# A minibinder against EPSP synthase

The target was bacterial EPSP synthase (3-phosphoshikimate 1-carboxyvinyltransferase), possibly a single domain of it.

Target sequence: MIRPQKLHNIEIPEELIPNIIDEIPILSILAARSEGTLVLRHASELRFKESDRIKAIVQNLRQIGVEVEEFEDGFQVCGPQSFKGGKITTFGDHRIAMSFAIADLLSDEPIEPDDPDCAAVSFPDFYHILKSVVQA

Starting binder: RIYLRVYPEGNNIVISIEMRPDDDDDDEDAAYVDVIADKENHKFFFERLMMGILELIKEFKRRQ

Predicted structure:
């Protein structure tokens, strides 16, 4: 018998941040739906990726109805929160686009990217499987 | 409900994800995945994580 843990922060040890910096967009989606609070600090490198990913994550989460606090070097999101759908901006960033495609699977209303082809060129297998989850 | 953990295990990084129905304690209805990468060679971790999450969601929906 395994009981879910409750009332825990979703802590990422600071020494792991460099190792998972590129996974933070999808982790923010999961954290917003999870019990607990993800507090991300020491991640200002995210602003200098394909896009300012801190801005992208915060702006897009807010656009789909999620409360989130932005820091200069990170953000904080406390779950569980519902995704209410809406239009999001990919900023030409395939990890943002793919992360919010997952969020769409978990959303009460559609999440619509401004550039739906952003990640399809890079990862066609991902979108093939994504469609199978939707249509099945 | 989703439960998310991110933690080190030896020389590895573990992202552990569980999905359960909101008001159902039956473990048969729950699905989970652990996605594991080496701290020193974590190329393609994002891709493996995304694929793992898709399969998790698919499995969770199948169990409903």
């Amino acid at each position: 018998m395994i009981r879910p843990q409750k009332l825990h922060n979703i802590e990422i040890p600071e020494e792991l941040i460099p190792n998972i910096i590129d996974e933070i967009p999808i982790l923010s989606i999961l954290a917003a739906r999870s019990e607990g609070t993800l507090v991300l600090r020491h991640a200002s490198e995210l602003r200098f990726k394909e896009s300012d990913r801190i801005k992208a994550i915060v702006q897009n989460l807010r656009q789909i109805g999620v409360e989130v606090e932005e820091f200069e070097d990170g953000f904080q999101v406390c779950g569980p929160q519902s995704f209410k759908g809406g239009k999001i901006t990919t900023f030409g960033d395939h990890r943002i686009a793919m992360s919010f495609a997952i969020a769409d699977l978990l959303s009460d209303e559609p999440i619509e990217p401004d550039d739906p082809d952003c990640a399809a060129v890079s990862f066609p297998d991902f979108y093939h499987i994504l469609k199978s989850v939707v249509q099945a | 409900r989703i439960y998310l953990r991110v933690y080190p295990e030896g020389n590895n990084i573990v992202i552990s994800i569980e999905m359960r129905p909101d008001d159902d304690d039956d473990d048969e209805d729950a699905a989970y995945v652990d996605v594991i990468a080496d701290k020193e060679n974590h190329k393609f971790f994002f891709e493996r994580l995304m694929m793992g999450i898709l399969e998790l969601i698919k499995e969770f929906k199948r169990r409903q």

All structures and binding outcomes here came from prediction, and none was measured.

## The first strand and other sites

The first round, L4->I + F46->V, was best read as neutral for predicted binding. On the binder's first strand, I4 kept leucine's contacts with target I10, L30 and A31, lost L27, and formed a backbone hydrogen bond with I10. On the binder's helix, the smaller V46 held on to target E23 and R95 and met D22, but no longer reached I26 or M98. Gains and losses may have cancelled. The starting design remained the template, the best design so far and the basis for the next round.

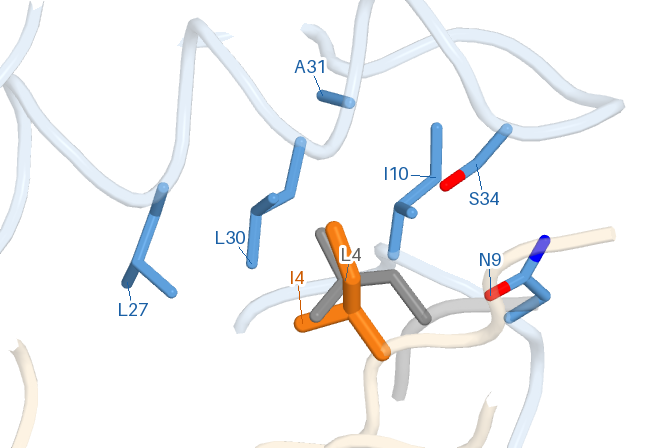
L4->I near target I10, L27, L30 and A31, with the old side chain gray, the new one orange and target residues blue. Only one of the repeated predictions is pictured each time, with dashes for its possible hydrogen bonds; only those that persist from model to model count as bonds in the text.

For L4->F + D27->Y + F45->Q, the computed result was weaker binding. The larger F4 added target I12 to leucine's partners, and the binder's loop residue Y27 found target K6. However, polar Q45 gave up the phenyl ring's contact with target E23, and binder I2 lost its backbone hydrogen bond to target E35. A displaced strand or the missing ring could have been responsible, and the template was kept.

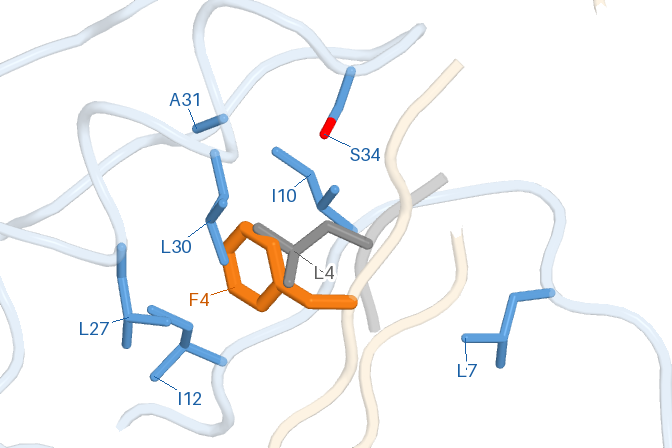
L4->F among target I10, I12, L27, L30 and A31.

L4->I + M19->S was flagged for a large predicted loss of affinity. The variant could not be placed reliably on the target. Since I4 had been tolerated earlier, suspicion fell on the serine, although it was never tried alone. Binder M19, on the second strand, had only grazed target L106, so any role it had may have been in supporting the binder's own fold.

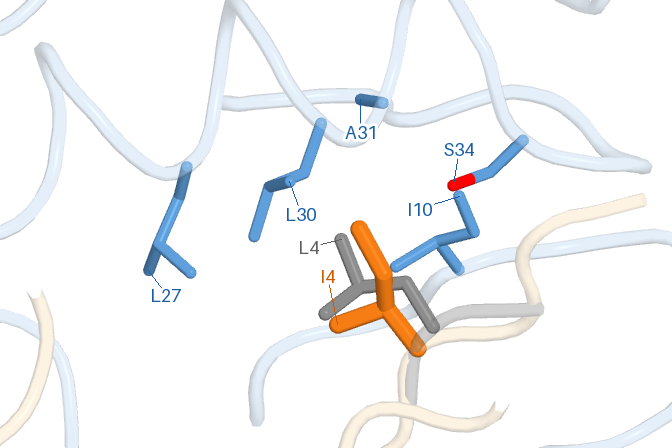
L4->I beside target I10, L27, L30 and A31.

## The loop and helix

Carrying K39->V, the binder was expected to attach about as firmly as before. This loop lysine had only brushed target L16 and N19, and valine brushed N19 alone. Its length and positive charge apparently contributed little, and the template did not change.

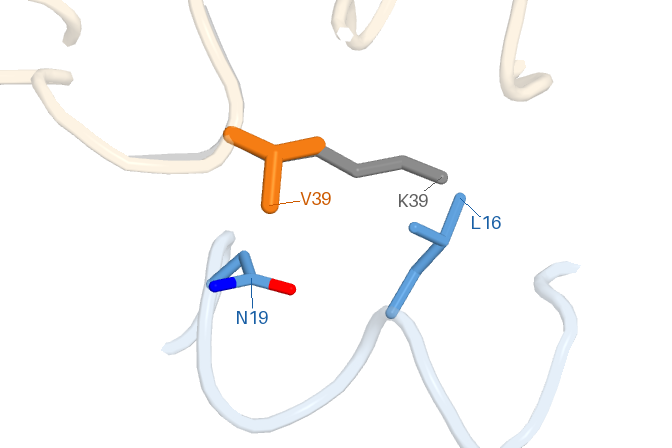
K39->V near target L16 and N19.

E47->L + I53->E + L54->M made for a far worse binder in the prediction, with no dependable bound arrangement. All three sites lay on the binder's helix: E47 had rested against target F123, I53 against I26, L30 and I102, and L54 against I102, F126, I129 and L130. Burying a carboxylate among the nonpolar partners of position 53 would be costly, a plausible cause that this combination could not isolate.

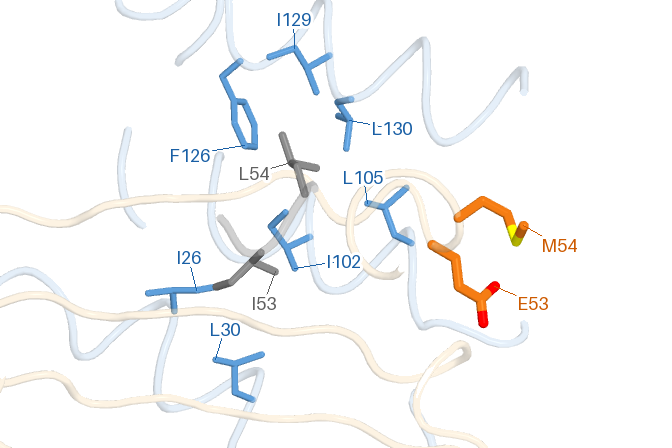
L54->M and I53->E, laid onto the template's pose, with target I26, L30, I102, F126 and I129.

## The strands and their helical neighbours

Y3->F amounted to a neutral mutation for predicted binding. Both rings lay against target E35 from the binder's first strand, suggesting that the tyrosine hydroxyl was dispensable. The mutation was not carried forward.

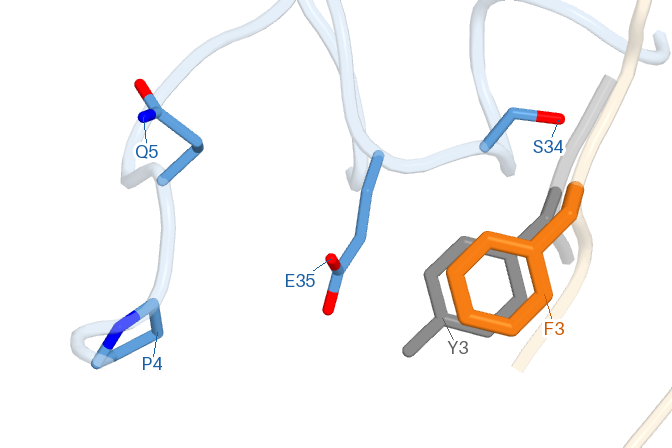
Y3->F beside target S34 and E35.

Computed binding was likewise about the same with I13->V. On the binder's second strand, the shorter valine retained target L16 and N19 but fell short of I20. Binder K39 settled against N19, while H42 lost its hydrogen bond to that residue and R1 its salt bridge to target E35. These shifts apparently cost little overall, and the starting design stayed as the template.

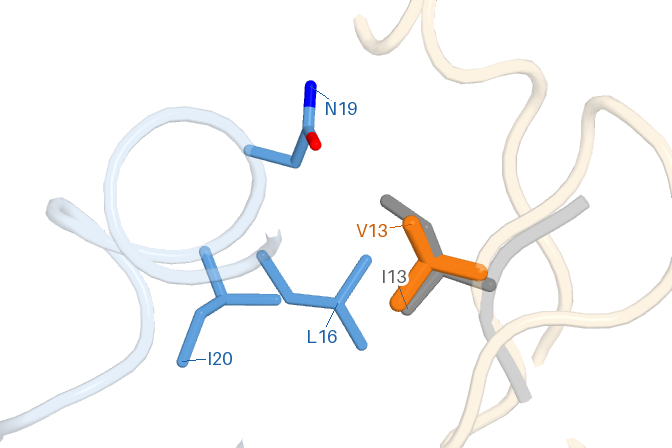
I13->V facing target L16, N19 and I20.

I2->M + Y3->F + L54->A was flagged for a predicted gain in affinity. Flexible M2 reached target L30 while keeping R33, S34 and the backbone pairing with E35, though the hydrogen bond to S34 disappeared. F3 still lay against E35. On the binder's helix, A54 gave up leucine's close fit and only skimmed target I102, I129 and V133, while binder I57 gained V133.

Y3->F had been neutral alone, pointing to the other mutations. Methionine may have fitted the edge of the nonpolar surface better, or alanine may have let the helix settle differently. All three mutations entered the template.

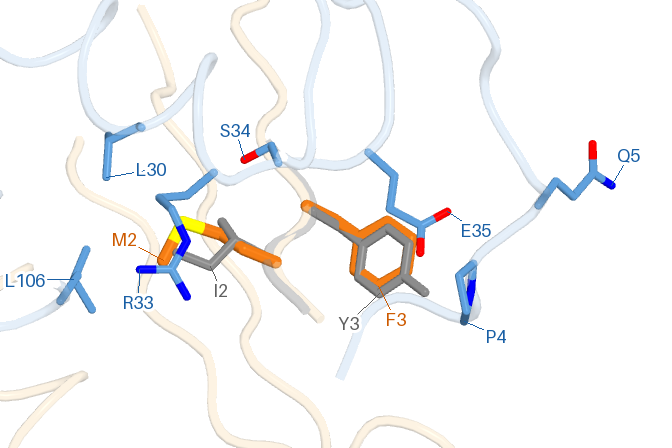
I2->M and Y3->F near target L30, R33, S34 and E35.

With R1->Y + D27->F + I53->M, the binder was expected to attach far less firmly, and no trustworthy complex emerged. Tyrosine removed the charge that had paired binder R1 with target E35, and phenylalanine put a greasy ring on a binder loop that had no stable contact with the target. Methionine replaced the branched I53 that had fitted against target I26 and L30. Other variants had lost the salt bridge harmlessly, so that loss seemed an insufficient explanation.

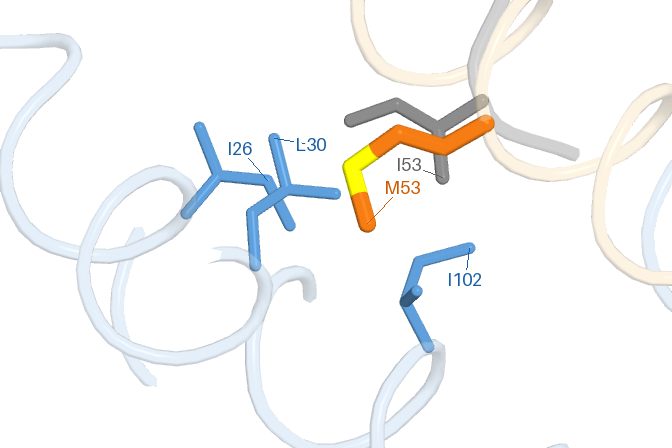
I53->M facing target I26, L30 and I102.

I15->L + Y32->F made for a worse predicted binder. Binder residue 15 touched target L27 before and after, and residue 32, on the third strand, had no lasting target contact in either form. The salt bridge from binder R1 to target E35 lapsed, but the contacts offered no clear explanation. The strand may have preferred isoleucine, as β-strands often do. Neither mutation was kept.

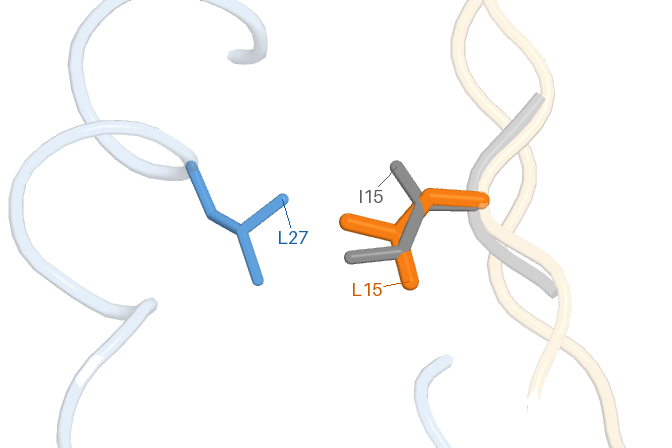
I15->L beside target L27.

## The helix face and flanking loops

D34->E + M50->N counted as a large downgrade to predicted binding. Binder position 34, on the third strand, stayed clear of the target. In the helix, M50 had lain among target I26, M98, I102 and F126, whereas N50 retained only F126. Binder F46 also lost target I26 and its backbone hydrogen bond to E23. A short polar amide seemed poorly suited to this oily surface, making it the likelier cause.

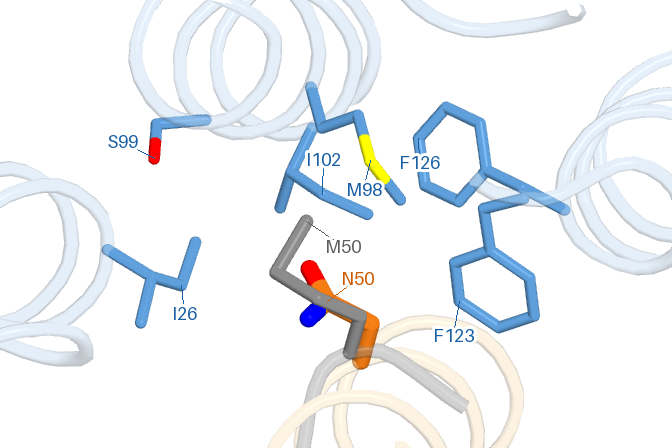
M50->N among target I26, M98, I102 and F126.

The computation gave weaker binding for P8->R. At the end of the binder's first strand, arginine touched target L16 just as proline had. Farther away, binder K61 gained a hydrogen bond to the backbone of target L105, and binder I57 lost target V133. These contacts did not readily account for the decline. Proline's rigidity may have helped shape the adjoining turn, and it stayed in the template.

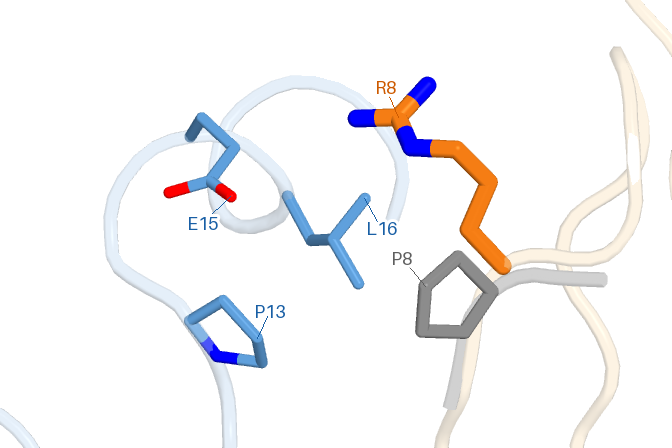
P8->R near target P13, E15 and L16.

M50->I + K61->R was flagged for a predicted affinity gain. Binder I50 kept target I26, I102 and F126 and exchanged M98 for F123. Near the end of the helix, K61 had only grazed target L105 and V133, whereas R61 donated a hydrogen bond to the L105 backbone. Binder K58 also came against target S132, though binder L49 lost target I26.

Unlike asparagine, isoleucine preserved the nonpolar character of position 50, while arginine's guanidinium suited a backbone carbonyl. Either or both could have helped, and both joined the template.

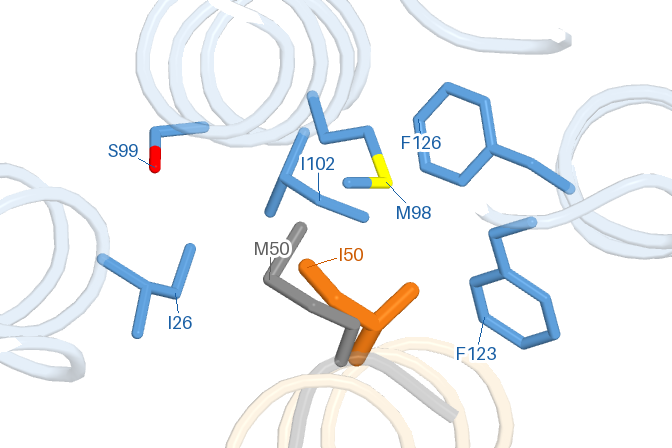
M50->I among target I26, M98, I102, F123 and F126.

Bearing F3->I + F45->Y + F46->N, the binder was expected to hold much less firmly. Binder I3 lost the ring's contact with target E35 and merely brushed S34, while Y45 still lay against target E23. N46 formed a hydrogen bond with target R95 but surrendered I26, M98 and the backbone bond to E23, and binder I50 lost I26 too. Valine had been tolerated at position 46 without reaching I26 or M98, so polarity there, or the missing ring at position 3, seemed a better explanation than size alone.

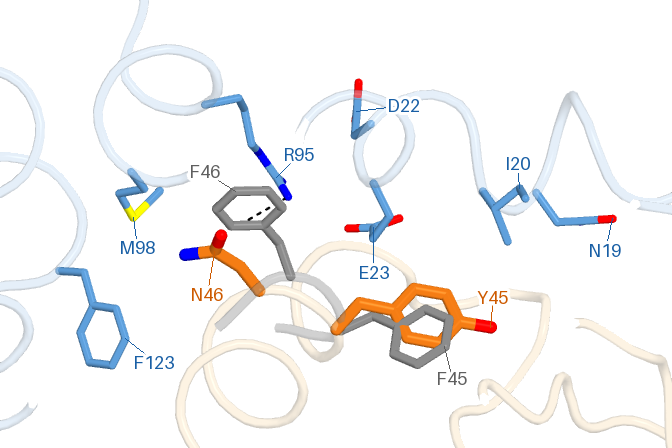
F46->N and F45->Y near target D22, E23, R95 and M98.

F3->Y + L4->I + I15->S made for a much worse predicted binder. Binder S15 lost isoleucine's contact with target L27, and I4 kept only target I10 and L30. The first strand appeared to slip: Y3 moved from target E35 to L7, and binder M2 switched its backbone pairing from E35 to R33. Y3 and I4 had both been tolerated earlier, which suggested, without proving, that a small polar residue at position 15 undermined the sheet's nonpolar face.

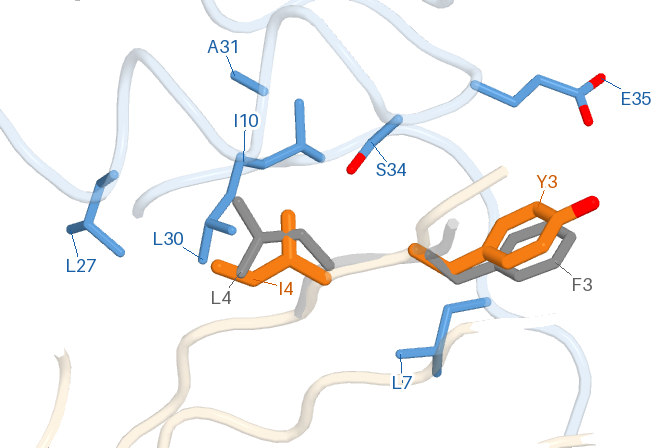
L4->I and F3->Y near target L7, I10, L27, L30 and E35.

H42->T counted as an upgrade to predicted binding. In the loop before the binder's helix, threonine kept the hydrogen bond to the backbone of target N19 while shedding histidine's packing against that residue. The distant salt bridge from binder R1 to target E35 also returned. A compact hydroxyl side chain may have made the hydrogen bond with less strain, though the contacts did not establish this. The mutation was kept.

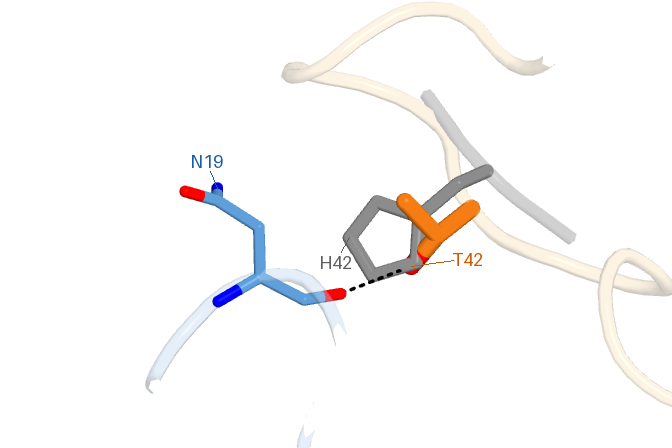
H42->T beside target N19.

## The assembled interface

The best design carried I2->M + Y3->F + H42->T + M50->I + L54->A + K61->R. It was predicted to bind far better than the starting design, with a confidently modelled interface.

Final binder: RMFLRVYPEGNNIVISIEMRPDDDDDDEDAAYVDVIADKENTKFFFERLIMGIAELIKEFRRRQ

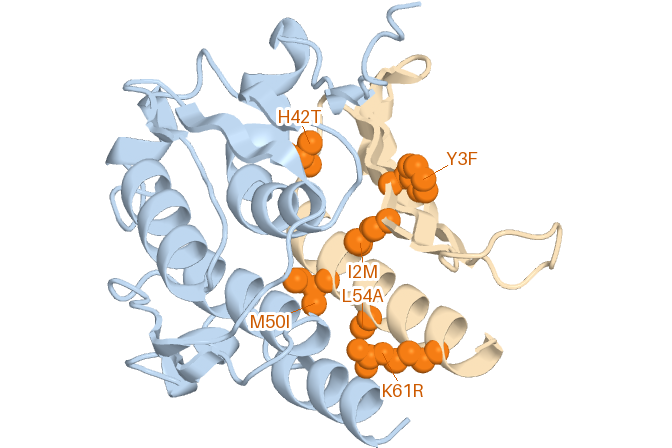
The whole final complex, with the target pale blue, the binder pale orange and side chains that differ from the start as orange spheres.

The predictions favored a broad nonpolar face made from the binder's strands and helix. On the strands, L4, I15 and I17 covered the target's I10, L27, L30 and A31 patch, while P8 and I13 met target L16. On the helix, F46, I50, I53 and I57 supplied hydrophobic side chains along target I26, M98, I102, L105 and F126. Bulk was not needed everywhere, since the best design had alanine at position 54.

Around this face, the models favored hydrogen bonds to the target's backbone: from the main chain of binder M2 to E35, from a small polar T42 to N19, and from a long basic R61 to L105. Binder position 3 accepted either phenylalanine or tyrosine against target E35. Of the improvements, only T42 was shown to help alone.

The predictions argued against polar or charged residues at binder positions 15, 46, 50 and 53, although each was tried only alongside other mutations. They also disfavored arginine in place of P8, and gave reason for caution about changing M19 or I53, even when the replacement for I53 was nonpolar.